Questions to a nanobody that binds a DUF4314 domain

The target is a DUF4314 domain-containing protein from the bacterium Ruminococcus, and the sequence shown may be one domain of it.

Target sequence: MRITSRNEVESYRSRYPAGTRICCDCMSDDPRPVPPGTTGTVIGVDDMCSIMVSWDNGQGLSLVPGVDSFHVISQEENISESPDMGMQL

The site studied here draws on several parts of the fold. S5, E8 and V9 lie in a helix. I43, D46, C49, S50, M52, V53 and G60 to L63 lie in strands. Loops supply R2 to T4, M27 to D30, D47, M48, V64, V67 and D68. So the surface mixes acidic residues with greasy ones.

The binder is a nanobody, a single antibody domain that reaches its target mainly through three loops, CDR1, CDR2 and CDR3. Its residues are numbered in order along the chain shown, not by an antibody scheme.

Starting binder: QVQLQESGGGLVQAGGSLRLSCAVSGSTSGIIRMDWYRQAPGKQRELVASLSRSGIINYADSVKGRFTITRDNAKNTVYLQMNSLKPEDTAVYYCHAYYRPRSPGGPEYSYWGQGTQVTVSS

This is the structural model for those sequences.
């Protein structure tokens, strides 16, 4: 049975294609949530818009949009510390 | 695990209104669809209204335009507003949750409430 519209699922698949680098900001409502700050690689988006991720810590839990907080890793976030300014460290 | 508790059923005259509530507790992030079903005596349980996690809503033809399914995320509660009630709406109404675990490829589950009686007199 199709639970979501095709356009919404395809929109999520366009935004989060396989290979996307992603960071978990907050996952709740699970016995062993992916810790905040954990990074991983998207492997796909399912028919209910869950984002399937291979996390760098070895976990395989999906992200649930609207429940979990996460962001796609950008070039600015790939540089976790500002250069040469000690007050930022 | 998910727990569902219906309330708001009762006796009402034809043409009247009722609002059913389904309080949802437990691990709710895996719920991908919330439904209302009903079962009249001697009949099979039938889908009345469905609300998916992506916001897709479906109604049985017999209730379209009279019934409205909604969700209050802050209260973890799903509602069925029933207007212009008819004697043929008399049934036990069940809340249902369809659950998909976060681990891909795992089993999917159904959770059911105990039901609430709705009786519509002429």

In the starting model, R102 in the binder's CDR3 forms salt bridges with the target's D30 and D68, and I32 in CDR1 rests against the target's M48. Structures and binding outcomes alike are computed by a model, not measured in a laboratory, so whether any of these designs really binds is unknown. Each trial makes one mutation in the best design so far, which we call the reference.

Trial 1 takes us to position 100, in the binder's CDR3. If R100I were made, would binding to the target suffer?

Prediction: Yes, binding would suffer badly, and the reference stays as it is. In the reference, R100 forms a salt bridge with the target's D46 and D47. With I100 the model settles on no trustworthy pose, so there are no new contacts to read. A likely reason is that isoleucine has no charge to offer two acidic residues.

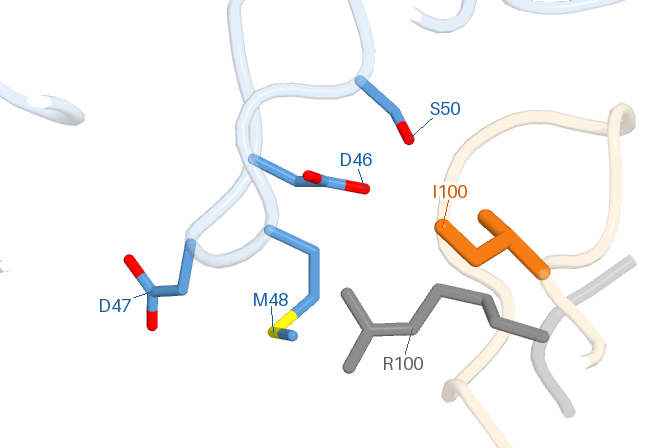
R100I on the binder, with the old side chain in gray, the new one in orange and the target's D46, D47, M48 and S50 in blue. The close-ups each come from a single predicted structure, whose polar contacts are dashed; the text counts only contacts that most of the models share.

Trial 2 moves to CDR1. How would S29Y change the binder's engagement with the target?

Prediction: It weakens engagement greatly, so the reference keeps S29. That serine is busy: its backbone and its side chain both hydrogen-bond to the target's D29, and it also touches V67. With Y29 the model finds no reliable pose. Tyrosine is far larger than serine, and its bulk may be hard to fit so close to the target.

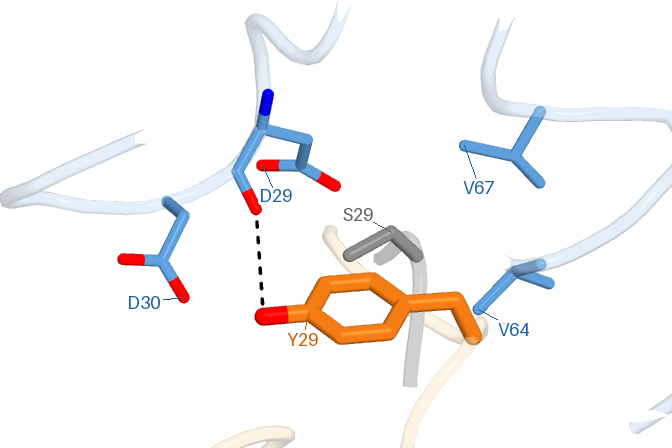
S29Y on the binder, shown with the target's D29, D30, V64 and V67.

Trial 3 stays in CDR1, at a glycine. My supervisor asks me to check this one, so help me out: is the G26S version a better binder than the reference?

Prediction: No, it's a much poorer binder, and the reference is unchanged. Yet G26 has no steady contact with the target, and the S26 version gives no dependable pose to compare. The contacts therefore don't explain the result. Glycine is the most flexible residue, so the loop may depend on that freedom, but this is only a guess.

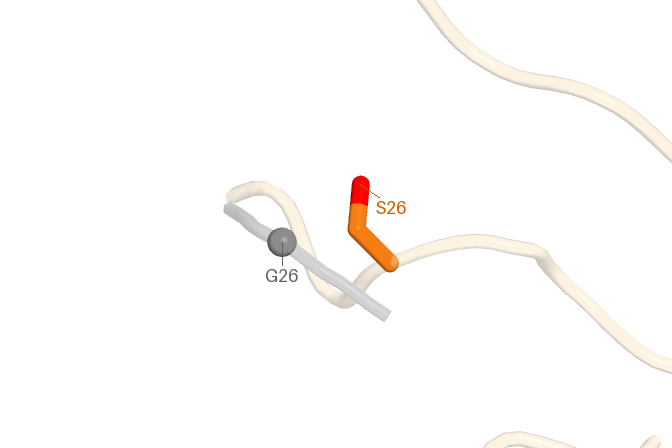
G26S on the binder, where no target residue is close enough to be drawn.

Trial 4 looks at the far end of CDR1. Is the R33H variant worse at binding than the reference?

Prediction: Yes, far worse, and R33 stays. Here too the contacts say little. R33 only grazes the target's M1, and the model cannot place the H33 version with confidence. Histidine is smaller than arginine and carries less positive charge, but nothing in the contacts shows why that should matter so much here.

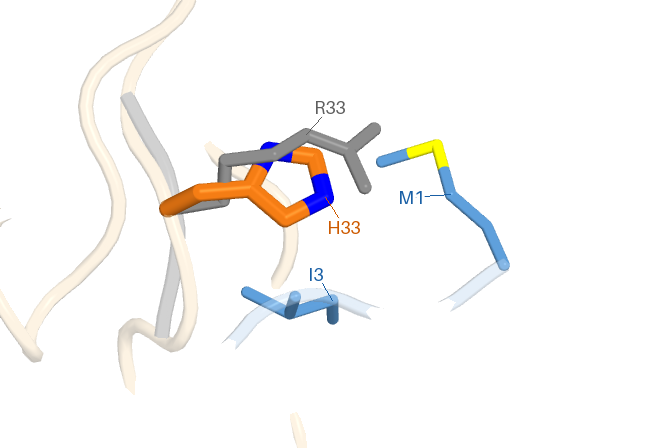
R33H on the binder, with the variant laid onto the earlier design's pose, near the target's M1 and I3.

Trial 5 returns to CDR3. If P104I were made, would binding to the target suffer?

Prediction: No, binding would actually improve, and I104 is carried forward into the reference. P104 touches the target's M52 alone. I104 keeps that contact, adds G60, and gains a hydrogen bond between its own backbone and G60's. The extra contact and the new hydrogen bond probably both help, with a greasy side chain suiting the neighborhood of M52.

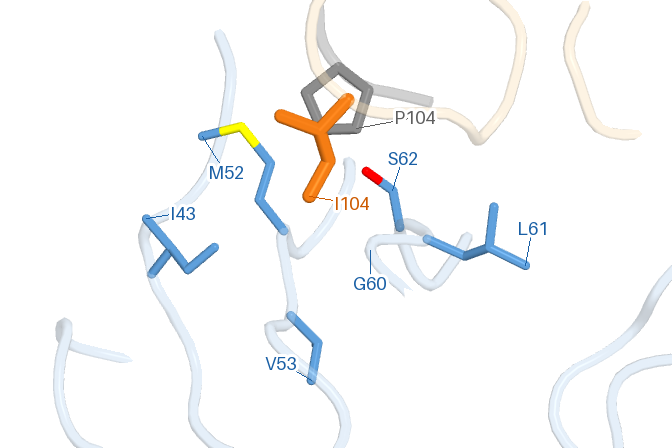
P104I on the binder, shown with the target's I43, M52, V53, G60, L61 and S62.

Trial 6 turns to CDR2, with I104 now in place. How would S54L change the binder's engagement with the target?

Prediction: It strengthens engagement, so the reference now carries both I104 and L54. S54 makes only slight contact with the target's E8, V9, D47 and M48. L54 settles against S5, M48 and C49 instead. Leucine is larger and greasier than serine, which probably suits the side chain of M48.

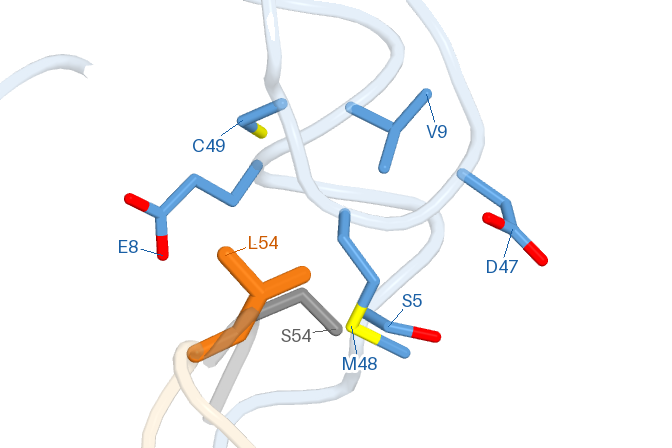
S54L on the binder, shown with the target's S5, E8, V9, D47, M48 and C49.

Trial 7 goes back to position 100 in CDR3, where the reference still has arginine. My supervisor wants this one checked as well: is the R100G version a better binder than the reference?

Prediction: No, it's a much poorer binder, and R100 stays. Glycine has no side chain to reach the target's D46 and D47, so the salt bridge has nothing to form with. The model finds no pose it can trust. As with isoleucine, the missing charge is a likely part of the trouble.

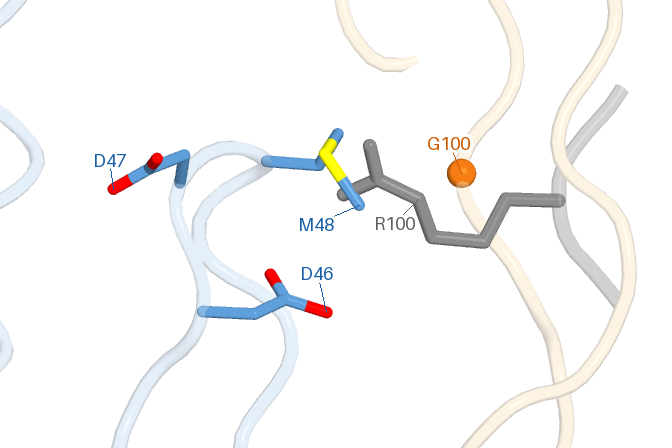
R100G on the binder, shown with the target's D46, D47 and M48.

Trial 8 examines the middle of CDR2. Is the R53H variant worse at binding than the reference?

Prediction: Yes, far worse, so R53 is kept. In the reference, the side chain of R53 hydrogen-bonds to the target's S50 and to the backbone of M48, and also rests on M48. H53 bonds to D47 and T4 instead, and the whole pose shifts: several CDR1 hydrogen bonds to D29 disappear while new contacts form with M1. Histidine is shorter than arginine, which may be why S50 is lost.

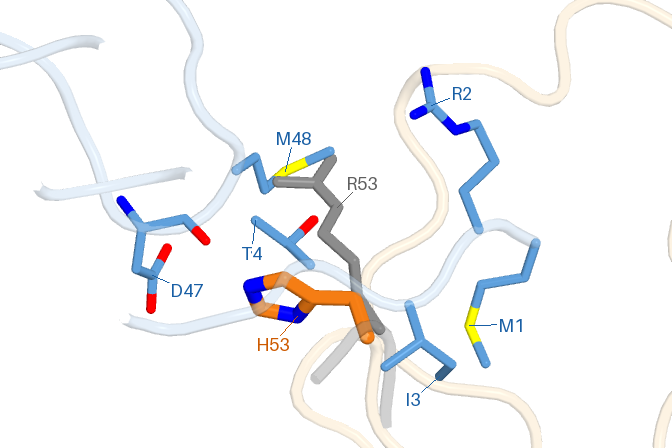
R53H on the binder, with the old binder laid onto the new pose, near the target's M1, R2, I3, T4, D47 and M48.

Trial 9 tries a different basic residue at position 100. If R100K were made, would binding to the target suffer?

Prediction: Yes, binding would suffer badly, and the reference is unchanged. This one is instructive, because lysine keeps the positive charge. K100 still forms a salt bridge with the target's D46, but the one with D47 is gone and the pose shifts. Charge alone, it seems, is not enough; arginine's broader charged group may be better suited to serving two acids at once.

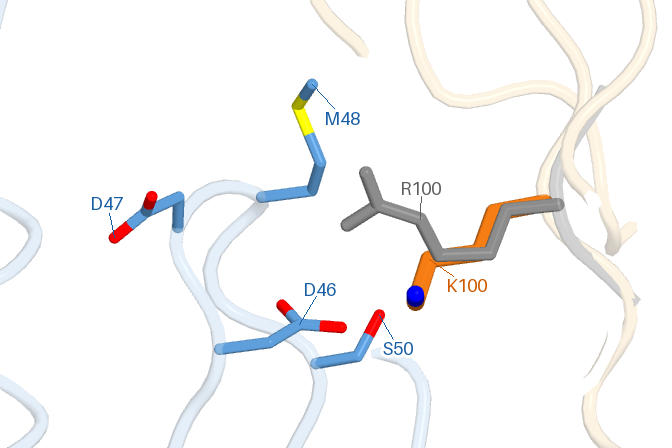
R100K on the binder, shown with the target's D46, D47, M48 and S50.

Trial 10 makes a very small change in CDR2. How would S52A change the binder's engagement with the target?

Prediction: It weakens engagement, though less drastically than many of the mutations so far, and S52 stays. In the reference S52 rests against the target's M48; A52 has no steady contact with the target. Alanine is slightly smaller than serine and lacks its hydroxyl group, and losing that touch on M48 may account for the drop.

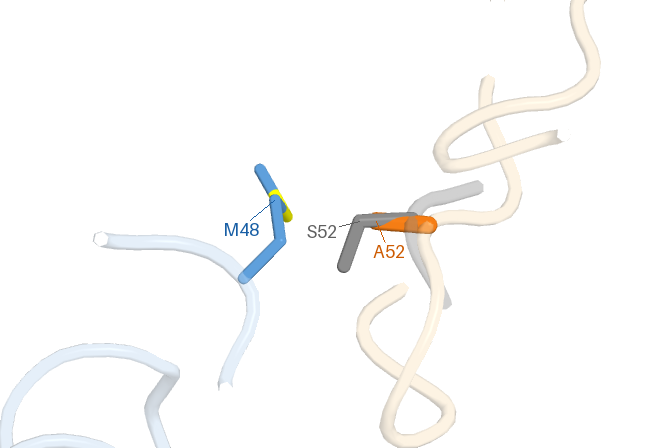
S52A on the binder, shown with the target's M48.

Trial 11 puts a large aromatic residue at position 100. One more for my supervisor: is the R100W version a better binder than the reference?

Prediction: No, it's a much poorer binder, and the arginine remains. Tryptophan is big enough to cover plenty of surface, but it carries no charge for the target's D46 and D47. Again the model offers no pose worth trusting. Size does not appear to make up for the lost salt bridge.

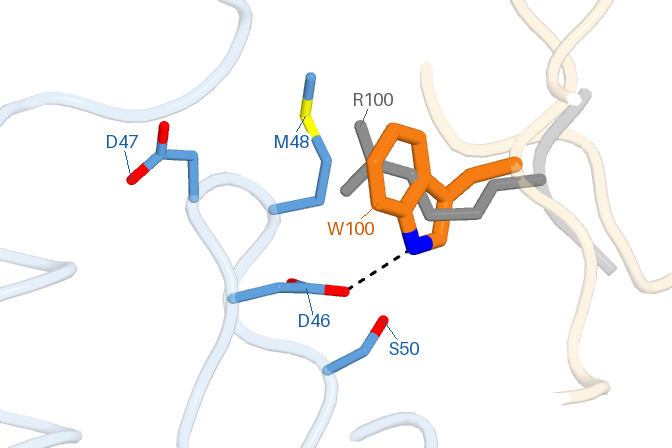
R100W on the binder, shown with the target's D46, D47, M48 and S50.

Trial 12 revisits position 54 in CDR2, now a leucine. Is the L54I variant worse at binding than the reference?

Prediction: No, they're comparable, and the reference keeps L54. I54 still rests on the target's M48, but trades S5 and C49 for V9, while the neighboring I56 of the binder lets go of S5. Leucine and isoleucine are similar in size and greasiness, which probably explains why the exchange costs so little.

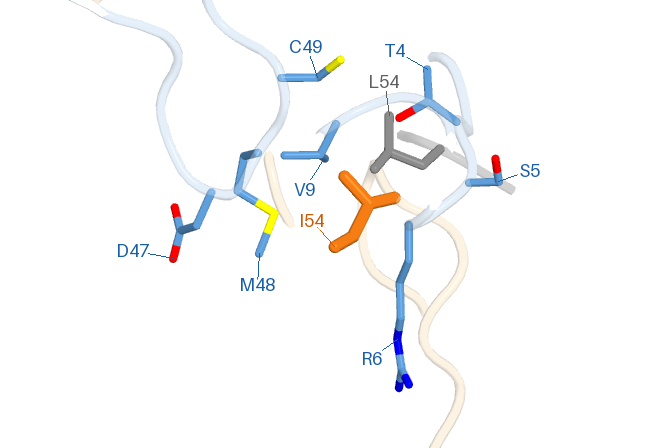
L54I on the binder, shown with the target's T4, S5, R6, V9, D47, M48 and C49.

Trial 13 returns to position 53. If R53Y were made, would binding to the target suffer?

Prediction: Yes, binding would suffer badly, so R53 stays. Y53 keeps its side-chain hydrogen bond to the backbone of the target's M48, and gains a backbone one with T4. What it loses is the hydrogen bond to S50, and L54 and I56 both come away from S5. Tyrosine is uncharged and differently shaped, and seems a poor stand-in for arginine here.

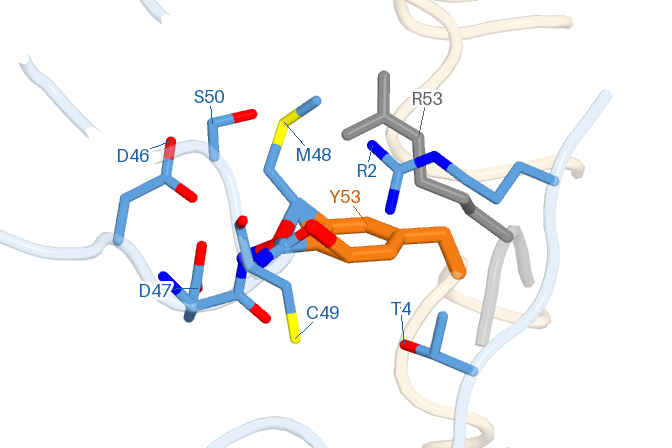
R53Y on the binder, shown with the target's R2, T4, D46, D47, M48, C49 and S50.

Trial 14 considers CDR1 again. How would T28N change the binder's engagement with the target?

Prediction: It leaves engagement about unchanged, and the reference keeps T28. The one contact here is a hydrogen bond from the residue's backbone to the target's D29, and N28 makes it too. Since the side chain has no recorded part in that bond, swapping one polar side chain for another probably matters little.

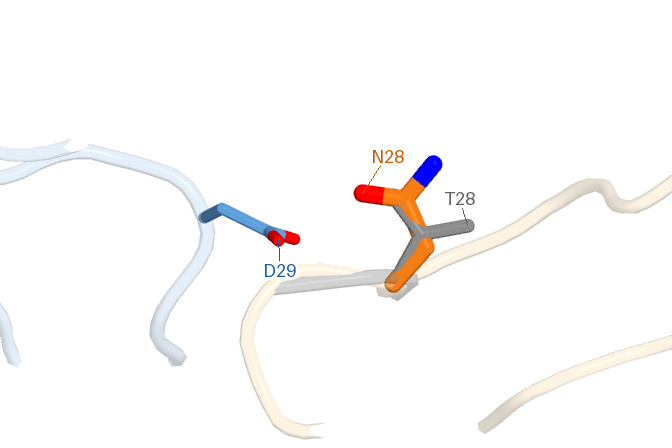
T28N on the binder, shown with the target's D29.

Trial 15 gives position 54 an aromatic ring. My supervisor is curious about this too: is the L54F version a better binder than the reference?

Prediction: No, it's a much poorer binder, and L54 stays. The contacts would not have told us so. F54 still touches the target's S5, M48 and C49, and even adds E8. Phenylalanine is bulkier and more rigid than leucine, so strain is possible, but the contact list does not show it.

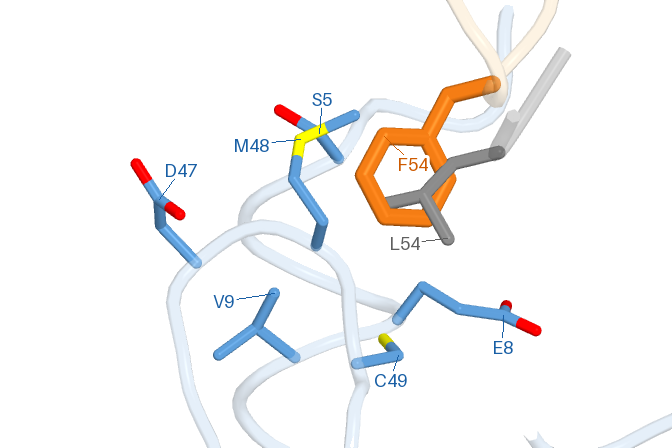
L54F on the binder, shown with the target's S5, E8, V9, D47, M48 and C49.

Trial 16 places an acid at position 29 in CDR1. Is the S29D variant worse at binding than the reference?

Prediction: Yes, far worse, and S29 is retained. The serine bonds to the target's D29 through both backbone and side chain. D29 on the binder would set a negative charge beside that negative target residue, and repulsion is the likely problem. The model reaches no convincing pose.

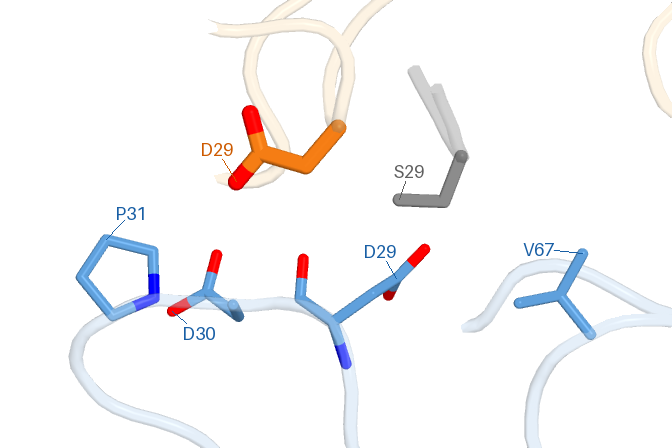
S29D on the binder, shown with the target's D29, D30, P31 and V67.

Trial 17 asks whether an uncharged polar residue can serve at position 53. If R53Q were made, would binding to the target suffer?

Prediction: Yes, binding would suffer badly, and the reference is unchanged. Q53 still rests on the target's M48, but hydrogen-bonds to T4 rather than to S50 and the backbone of M48. The pose shifts, and L54 leaves S5 and C49. Glutamine is shorter than arginine and has no charge, so it probably cannot take over the same role.

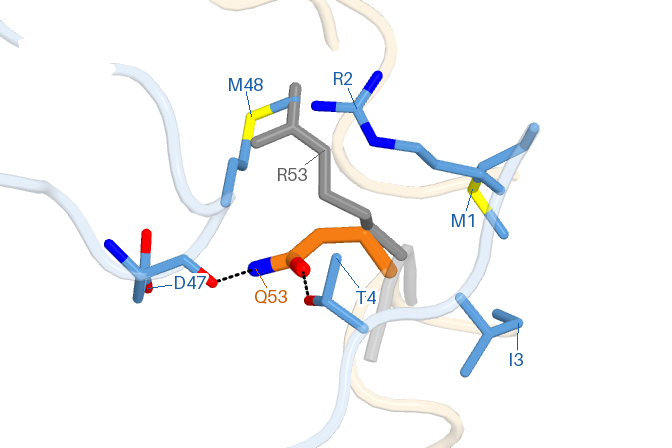
R53Q on the binder, with the old binder laid onto the new pose, near the target's M1, R2, I3, T4, D47 and M48.

Trial 18 strips a side chain from the end of CDR2. How would I56G change the binder's engagement with the target?

Prediction: It leaves engagement about unchanged, and the reference keeps I56. The isoleucine rests on the target's T4 and S5, while G56 has no steady contact at all. Those touches seem to add little to the predicted binding, perhaps because they lie beside stronger contacts.

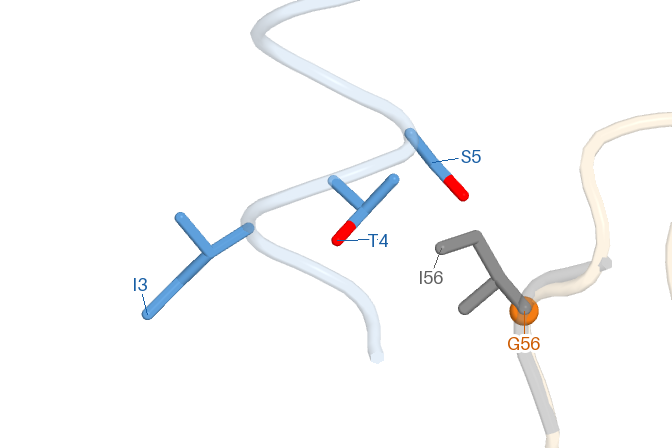
I56G on the binder, shown with the target's I3, T4 and S5.

The best design overall is therefore the starting binder with two mutations, P104I and S54L, and it is predicted to bind far better than the start.

Final binder: QVQLQESGGGLVQAGGSLRLSCAVSGSTSGIIRMDWYRQAPGKQRELVASLSRLGIINYADSVKGRFTITRDNAKNTVYLQMNSLKPEDTAVYYCHAYYRPRSIGGPEYSYWGQGTQVTVSS

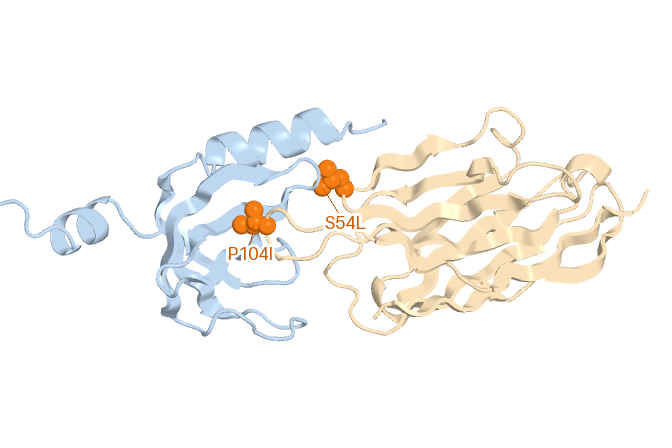
The whole final complex, with the target in pale blue, the binder in pale orange and the side chains that differ from the start, I104 and L54, as orange spheres.

So what does this target want from a binder? The predictions favor an arginine at binder position 100, facing the target's D46 and D47: uncharged replacements fail there, and even lysine falls far short. They favor arginine at 53 too, where all three replacements lose the hydrogen bond to the target's S50. At 29 they favor a small, uncharged polar residue beside the target's D29, and warn against bulk or negative charge.

Greasy side chains earn their place where the target is greasy. Isoleucine is preferred to proline at 104, near M52 and G60. At 54, leucine or isoleucine suits the area around M48, but phenylalanine does not, for reasons the contacts leave open. Serine is preferred to alanine at 52.

Some positions look forgiving: 28 accepts asparagine, and 56 can lose its side chain altogether. Others call for caution, since G26 and R33 barely meet the target, yet the one change tried at each is predicted to be very costly. R102, with its salt bridges to D30 and D68, looks important but was never varied, so its value remains an inference.